# Fitting a nanobody to an AhpC/TSA family protein

How can a binder cover a surface where greasy side chains lie among charged ones? Burying hydrocarbon is generally favorable, but taking water away from a charge is costly unless a polar partner replaces it. The site considered here, on an AhpC/TSA family antioxidant protein from Bacteroidota, poses this problem along a helix and its neighboring strands.

Target sequence: MKPIKKNLMWLMAVLMMMTMQQTAAAQTADNADPDAKYATELLKVGTAVPAFSLKTPDGKTVKLSDFKGKYLILDFWASWCPDCRKDAPNLVRMYDKFHKRGFEFLGVSFDTDKEAWKKAIKQYGIAYRQVSELKKFHDTDISKAYGVKWIPSMYLIDKDGKVVLGTVVSDKLEALLTELAEGK

Starting nanobody sequence: QLQLQESGPGLVKPSETLSLTCTVSGGSVSGVGVLWGWIRQPPGKGLEWIGHILNGRYTRYNPSLENRVTISVDTSKNQFSLKLSSVTAADTAVYYCARGRLSPRRRSRFDVRGQGTLVTVSS

Folding the sequences together gives this model.
């Protein structure tokens, strides 16, 4: 730890915050945290997540209870979502890095066209299990139950089925996985 | 704006438990993506990381201390705490509480620190 340089920077940051509450919106817009706008309805940290039972592309059922005792990343996406497609390589890289270290991944798609969904899974090399209601985004039970109003959205769920993180920013998920996996 | 203040006894007897509390003001101890931690500086020596806690649940401790350290959060009082058991004279130090932020590709670092409190272990 190198706290001396941070103390000087900290003092300047504290003085700015005392005088800049009125302009915080302008500064946050320039370096805006997308969660402040798009994650407002996601379940809060510590919330026990609702159950689900959804089908894979080949018809196998996946339930929340299948992940009891394990960390679970839920990745809410769709093949028709430009931001999701842009972010997919990052989620795939995180899966490759963390899945052998005690972190299960499950993709939850809001595709309505099964073939478009399967094509995107193959195109992006998504190796983790995938499920869908095959219904429009706003018509799905899981989006309502999980407060998903925007995609991509991601959850990290702990071994007891409680929210550790809900975010639309995949870098925040990676930062958390990196910290939790350290020394394992 | 965010301020951290250590409190607790300045004198602890050998073999007893050192117990410190950090009061967080100008922010919430329940913040997401932040670490709450403890560091110390023994007389004439450099800073030593003790440990930190994430989301009130996920702890990581310095391996040299981990069998004696507990860090916990009290959200109702907006505080977090350090307990260090079985102390000896070697545990005499200035103790600081601190906040850090997570990073996806870099080691987490503390970016806010309290003023420190001296704890002396002596008969």
């Amino acid at each position: 730890m190198k706290p001396i340089k941070k103390n000087l920077m900290w003092l300047m940051a504290v003085l700015m915050m005392m005088t800049m509450q009125q302009t915080a919106a302008a500064q946050t817009a320039d370096n805006a945290d997308p969660d402040a706008k798009y994650a407002t309805e996601l379940l809060k940290v510590g919330t026990a997540v609702p159950a689900f039972s959804l089908k894979t592309p080949d018809g196998k059922t996946v339930k929340l209870s299948d992940f009891k005792g394990k960390y679970l990343i839920l990745d809410f996406w769709a093949s028709w979502c430009p931001d999701c497609r842009k972010d997919a390589p990052n989620l795939v890289r995180m899966y490759d890095k963390f899945h052998k270290r005690g972190f299960e991944f499950l993709g939850v798609s809001f595709d309505t066209d099964k073939e478009a969904w399967k094509k995107a899974i193959k195109q992006y090399g998504i190796a983790y299990r995938q499920v869908s209601e095959l219904k429009k985004f706003h018509d799905t039970d899981i989006s309502k139950a999980y407060g998903v109003k925007w995609i991509p959205s991601m959850y990290l769920i702990d071994k007891d089925g409680k929210v550790v993180l809900g975010t639309v920013v995949s870098d925040k998920l990676e930062a958390l996985l990196t910290e939790l996996a350290e020394g394992k | 704006q965010l301020q951290l203040q250590e409190s607790g006894p300045g004198l602890v007897k050998p073999s007893e438990t050192l117990s410190l509390t950090c009061t967080v003001s100008g922010g919430s101890v329940s913040g997401v993506g932040v670490l709450w931690g403890w560091i110390r500086q023994p007389p004439g020596k450099g800073l030593e990381w003790i440990g930190h806690i994430l989301n009130g649940r996920y702890t990581r401790y310095n391996p040299s201390l981990e069998n004696r350290v507990t860090i916990s959060v009290d959200t109702s009082k907006n505080q977090f705490s350090l307990k260090l058991s079985s102390v000896t004279a070697a545990d005499t130090a200035v103790y600081y509480c601190a906040r850090g932020r997570l990073s996806p590709r870099r080691r987490s670092r503390f970016d806010v620190r309290g003023q420190g409190t001296l704890v002396t272990v002596s008969s």

All structures and binding changes here are computed predictions, with nothing measured in a lab. Each candidate is made from the incumbent, the best design so far, and compared with it. Mutations are always in the binder, and numbering is sequential along each chain rather than following an antibody scheme.

## 1. Positions 60 and 102

Q: What follows from mutating Arg60 to Val in CDR2 and Leu102 to Val in CDR3?

A: Predicted binding is weaker, so the starting design stays. Arg60 had formed a salt bridge with target Glu179 and rested against Glu182, while Leu102 covered target Ala175, Leu176 and Glu179. The candidate cannot be placed reliably on the target, and neither mutation can be blamed alone.

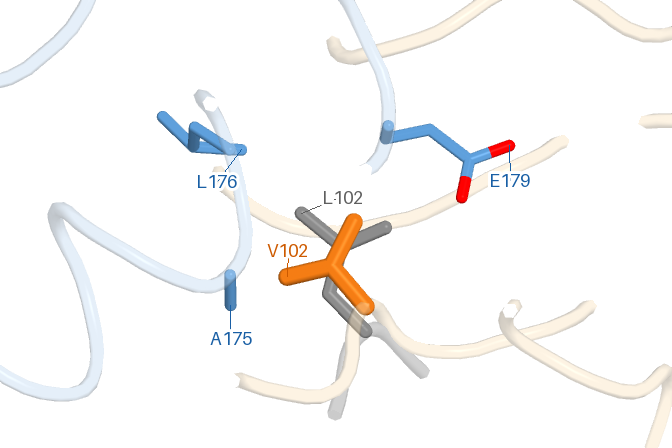
Leu102 to Val, with the old side chain in gray, the new in orange, and target Ala175, Leu176 and Glu179 in blue. Each close-up shows one of several predicted models, with close polar atoms joined by dashes; the text follows the consensus of the predictions, so the two can differ.

## 2. Position 58

Q: How does Tyr58 to Val in CDR2 fare?

A: It weakens predicted binding and is dropped. Valine still meets target Val164 and Leu180, but loses tyrosine's contact with Tyr71 and hydrogen bond to Asp158. Despite some new packing nearby, salt bridges from binder Arg57 to target Asp160 and binder Arg60 to target Glu179 also disappear. The ring may help seat the whole loop.

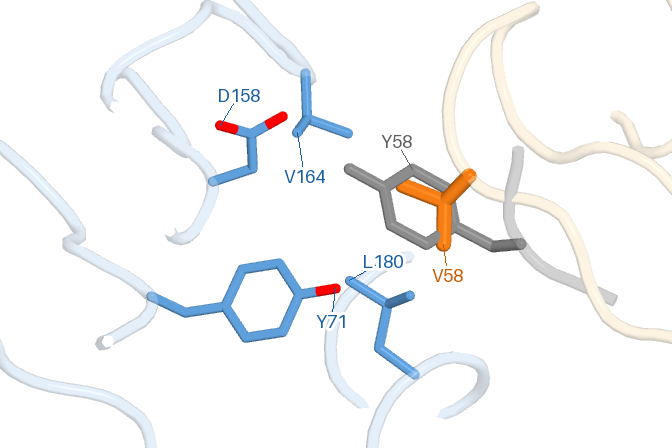
Tyr58 to Val beside target Tyr71, Asp158, Val164 and Leu180.

## 3. Position 110

Q: What does Phe110 to Ile in CDR3 do?

A: Predicted binding is about the same, and the incumbent stays. Neither side chain touches the target consistently, which may explain the tolerance.

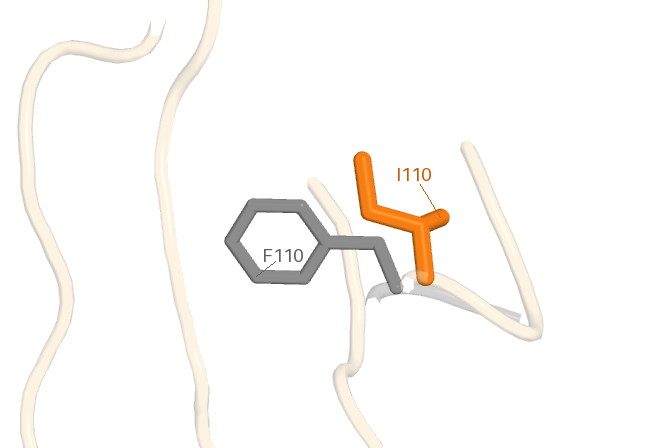
Phe110 to Ile, with the old binder overlaid on the new pose and no target residue close enough to draw.

## 4. Position 107

Q: What is the effect of Arg107 to Pro in CDR3?

A: Predicted binding is stronger, making this candidate the incumbent. Neither residue has a steady target contact, although binder Val32 now meets target Val45. Proline restricts the backbone and might act through loop shape, but contacts at this position do not explain the gain.

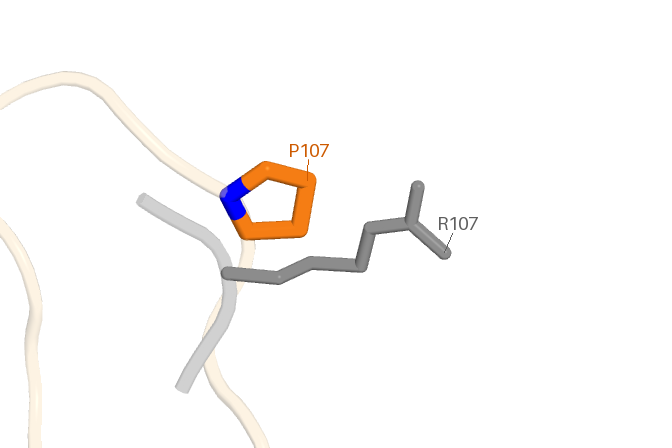
Arg107 to Pro, with no target residue near enough to show.

## 5. Positions 33 and 58

Q: What happens when Gly33 to Leu in CDR1 accompanies Tyr58 to Phe in CDR2?

A: The pair strengthens predicted binding, and both are carried forward. Leu33 reaches target Leu165, Lys172 and Leu176, where glycine had no lasting contact. Phe58 remains against target Val164 and Leu180 but lacks the hydroxyl that bonded to Asp158.

The pose shifts, separating binder Val32, Leu54 and Arg57 from target Val45, Leu176 and Asp160, respectively. New hydrophobic burial plausibly outweighs these losses, though the credit cannot be divided between the mutations.

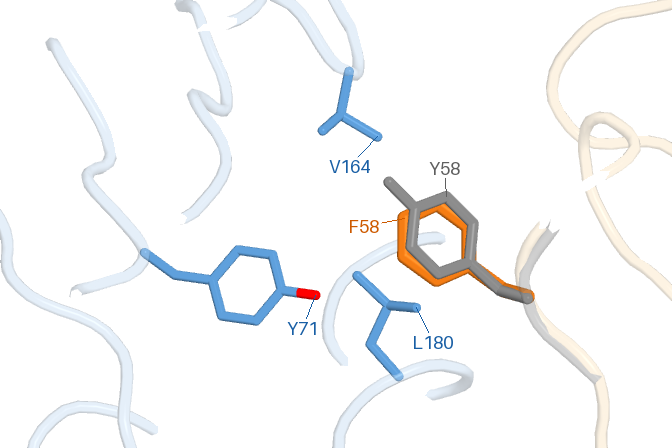
Tyr58 to Phe near target Tyr71, Val164 and Leu180, with the old binder overlaid on the new pose.

## 6. Position 101

Q: How does Arg101 to Thr in CDR3 compare with the incumbent?

A: Predicted binding is essentially unchanged, so arginine stays. It only grazes target Ala26, and threonine makes no steady contact, so little seems to be at stake.

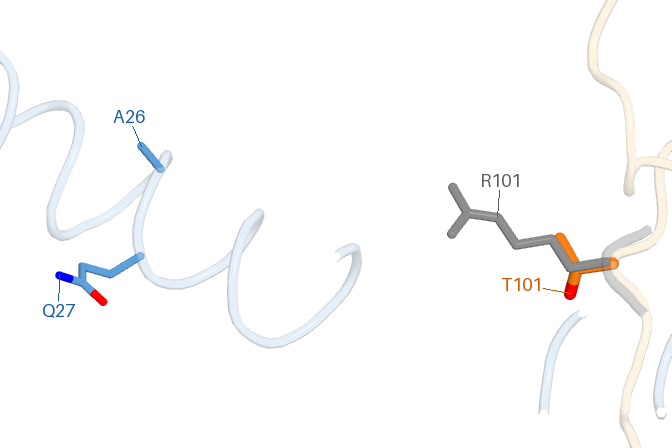
Arg101 to Thr with target Ala26 and Gln27.

## 7. Position 33

Q: What comes of Leu33 to Ser in CDR1?

A: The candidate is predicted to bind more weakly and is set aside. Leucine lies against target Leu165, Lys172 and Leu176, whereas serine merely brushes Leu165 in a shifted pose. It is probably too small and polar to cover this patch.

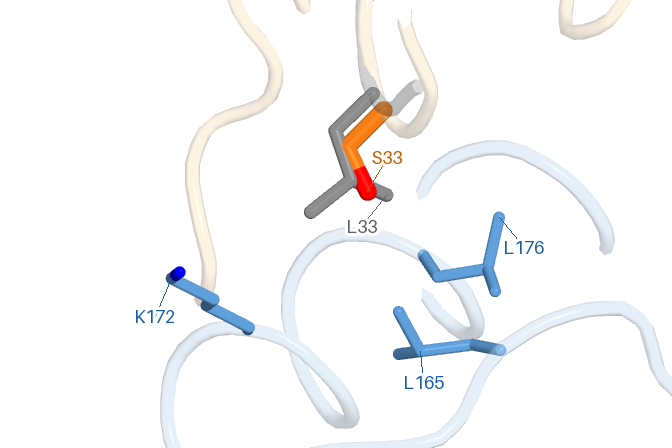
Leu33 to Ser beside target Leu165, Lys172 and Leu176.

## 8. Position 60

Q: What does Arg60 to Leu in CDR2 do?

A: Predicted binding weakens, so arginine is retained. Its salt bridge with target Glu179 and packing against Glu182 and Gly183 give way to glancing contacts as the binder moves. This acidic end of the helix appears to suit a long, positive side chain.

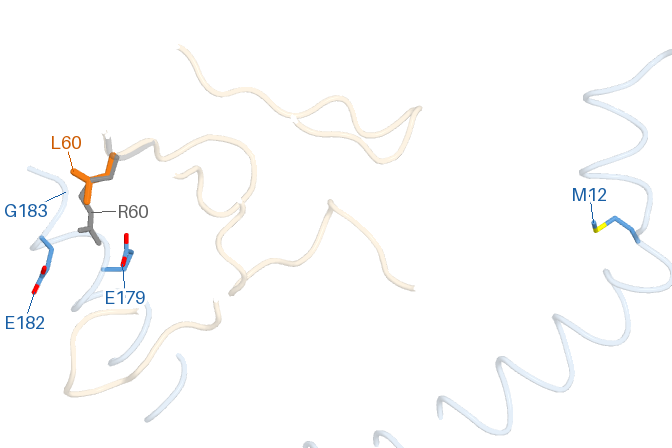
Arg60 to Leu with target Met12, Glu179, Glu182 and Gly183.

## 9. Position 107

Q: What happens with Pro107 to Arg, which restores the original CDR3 residue?

A: Predicted binding holds roughly level, and the incumbent keeps proline. Again, neither residue engages the target steadily. Proline's earlier advantage may depend on the surrounding sequence, which has since changed at binder positions 33 and 58.

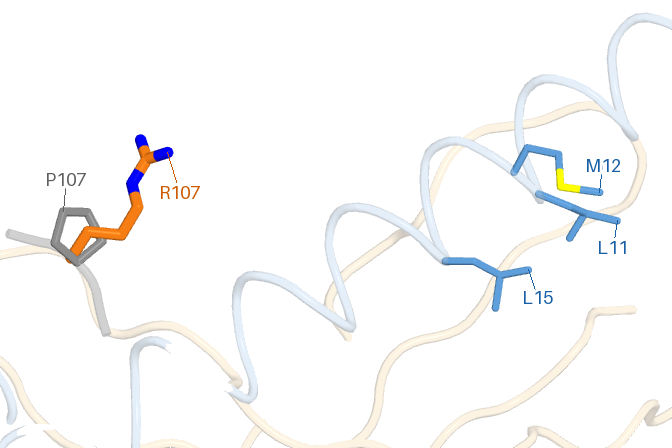
Pro107 to Arg with target Leu11, Met12 and Leu15.

## 10. Position 57

Q: How does Arg57 to Tyr in CDR2 turn out?

A: Predicted binding is far weaker, and the incumbent stands. The salt bridge to target Asp158 is lost, and tyrosine only skims target Val45, Gly46 and Val163. The pose changes, and binder Arg60 leaves target Gly183. The charge pair likely anchors this loop in a way a neutral ring cannot.

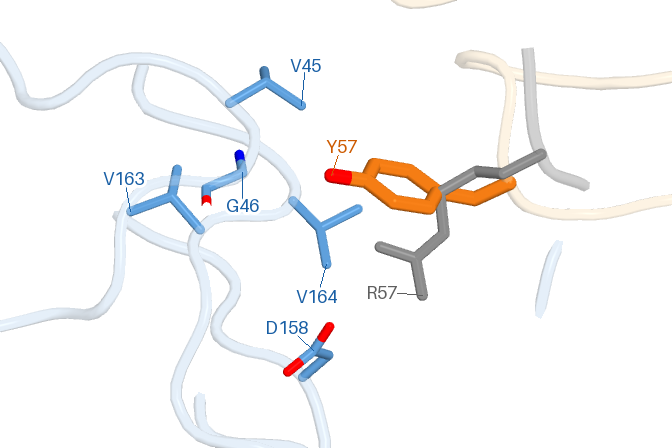
Arg57 to Tyr among target Val45, Gly46, Asp158, Val163 and Val164.

## 11. Position 33

Q: What is the result of Leu33 to Asp in CDR1?

A: Weaker predicted binding leaves leucine in place. Aspartate keeps none of the contacts with target Leu165, Lys172 and Leu176, forming no salt bridge even with the lysine. In the altered pose, binder Leu54 reaches target Leu176 while binder Arg60 loses target Gly183. A carboxylate is presumably costly to bury against leucines.

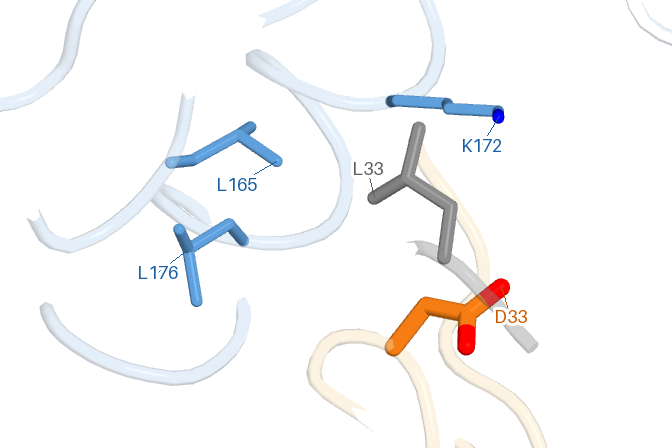
Leu33 to Asp near target Leu165, Lys172 and Leu176.

## 12. Position 33

Q: How does Leu33 to Trp in CDR1 fare?

A: It gives weaker predicted binding and is not kept. Tryptophan retains target Leu165 and Lys172 but misses Leu176, and the binder shifts. Hydrophobicity alone seems insufficient, since the broad, rigid ring may fit less well than leucine's branched tip.

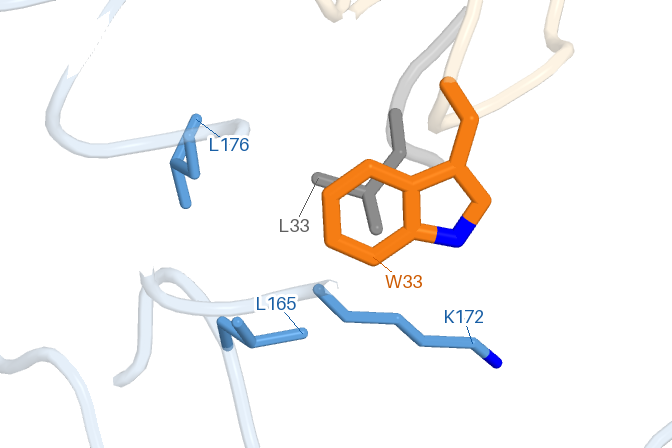
Leu33 to Trp with target Leu165, Lys172 and Leu176.

## 13. Position 108

Q: What follows from Ser108 to Ile in CDR3?

A: There is no clear change in predicted binding, so serine stays. Both residues just brush target Glu179. Binder Leu35 and Leu102 lose contact with target Glu179 and Leu176, respectively, and binder Pro104 loses a backbone hydrogen bond to target Thr178. The contacts do not explain why these losses are tolerated.

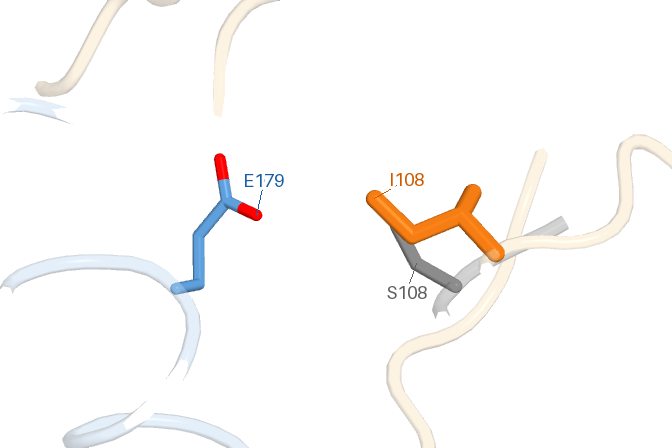
Ser108 to Ile near target Glu179, with the old binder overlaid on the new pose.

## 14. Position 102

Q: What does Leu102 to Lys in CDR3 do?

A: It makes predicted binding much weaker and is discarded. Lysine keeps contact with target Ala175 and Glu179, adds Thr178, and forms salt bridges with Glu179 and Glu182. However, it abandons target Leu176, and the pose shifts. The new charge pairs, which compete with water, apparently cannot repay the loss of leucine's hydrophobic fit.

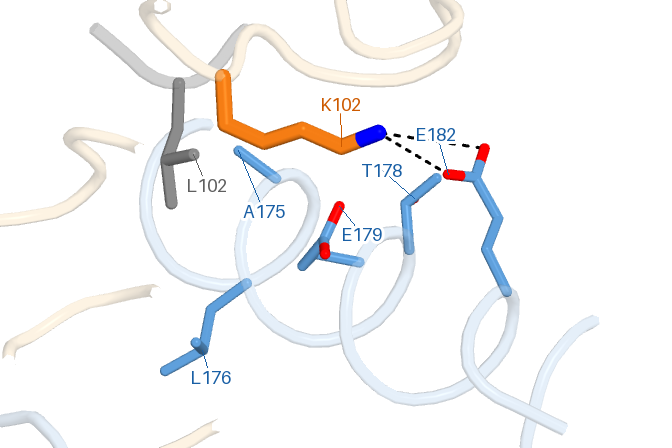
Leu102 to Lys beside target Ala175, Leu176, Thr178, Glu179 and Glu182.

## 15. Position 55

Q: What is the effect of Asn55 to Gln in CDR2?

A: Predicted binding is stronger, and the candidate becomes the incumbent. Asparagine, hydrogen-bonded to the backbone of target Val164 in the starting design, only grazes that residue by this stage. Glutamine restores the bond, plausibly because its extra methylene extends the amide's reach. The pose adjusts, and binder Val32 meets target Val45 again.

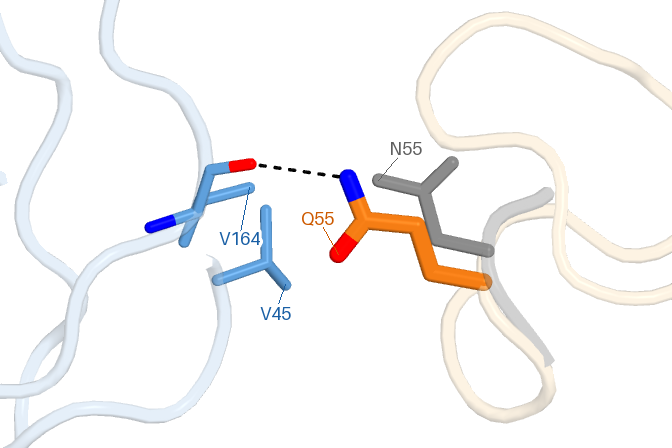
Asn55 to Gln with target Val45 and Val164.

## The resulting design

The best design overall carries Gly33 to Leu, Asn55 to Gln, Tyr58 to Phe and Arg107 to Pro. Its predicted binding is far stronger than the starting design's, and its interface is modelled with confidence.

Final sequence: QLQLQESGPGLVKPSETLSLTCTVSGGSVSGVLVLWGWIRQPPGKGLEWIGHILQGRFTRYNPSLENRVTISVDTSKNQFSLKLSSVTAADTAVYYCARGRLSPRRPSRFDVRGQGTLVTVSS

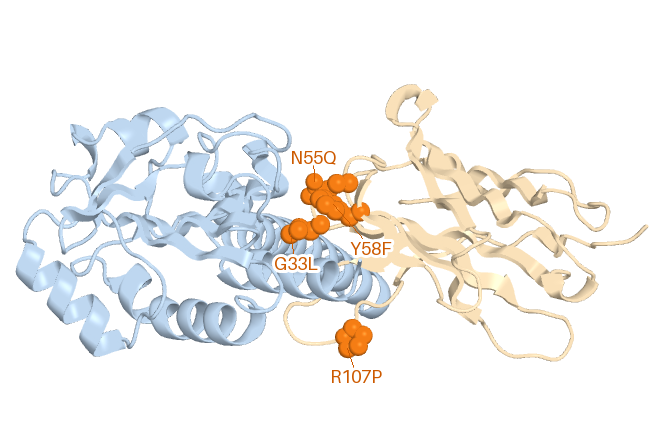
The whole final complex, with the target in pale blue, the binder in pale orange, and side chains that differ from the start as orange spheres.

## What this target wants from a binder

The predictions favor well-fitted hydrophobic side chains: binder Leu33 against target Lys172 and Leu176, binder Leu102 against target Ala175, Leu176 and Glu179, and an aromatic ring at position 58 over target Val164 and Leu180.

Around these, they favor polar partners with enough reach. Binder Arg57 and Arg60 pair with target Asp158 and Glu179, respectively, and binder Gln55 bonds to the backbone of target Val164. Binder positions 101, 108 and 110 tolerate the substitutions tried, while proline at 107 helps in only one of two settings.

The predictions argue against small polar, acidic or very bulky residues at position 33, valine at 58, and trading the arginines at 57 and 60 for neutral residues. They also disfavor lysine at 102, even though it gains salt bridges with the acidic helix.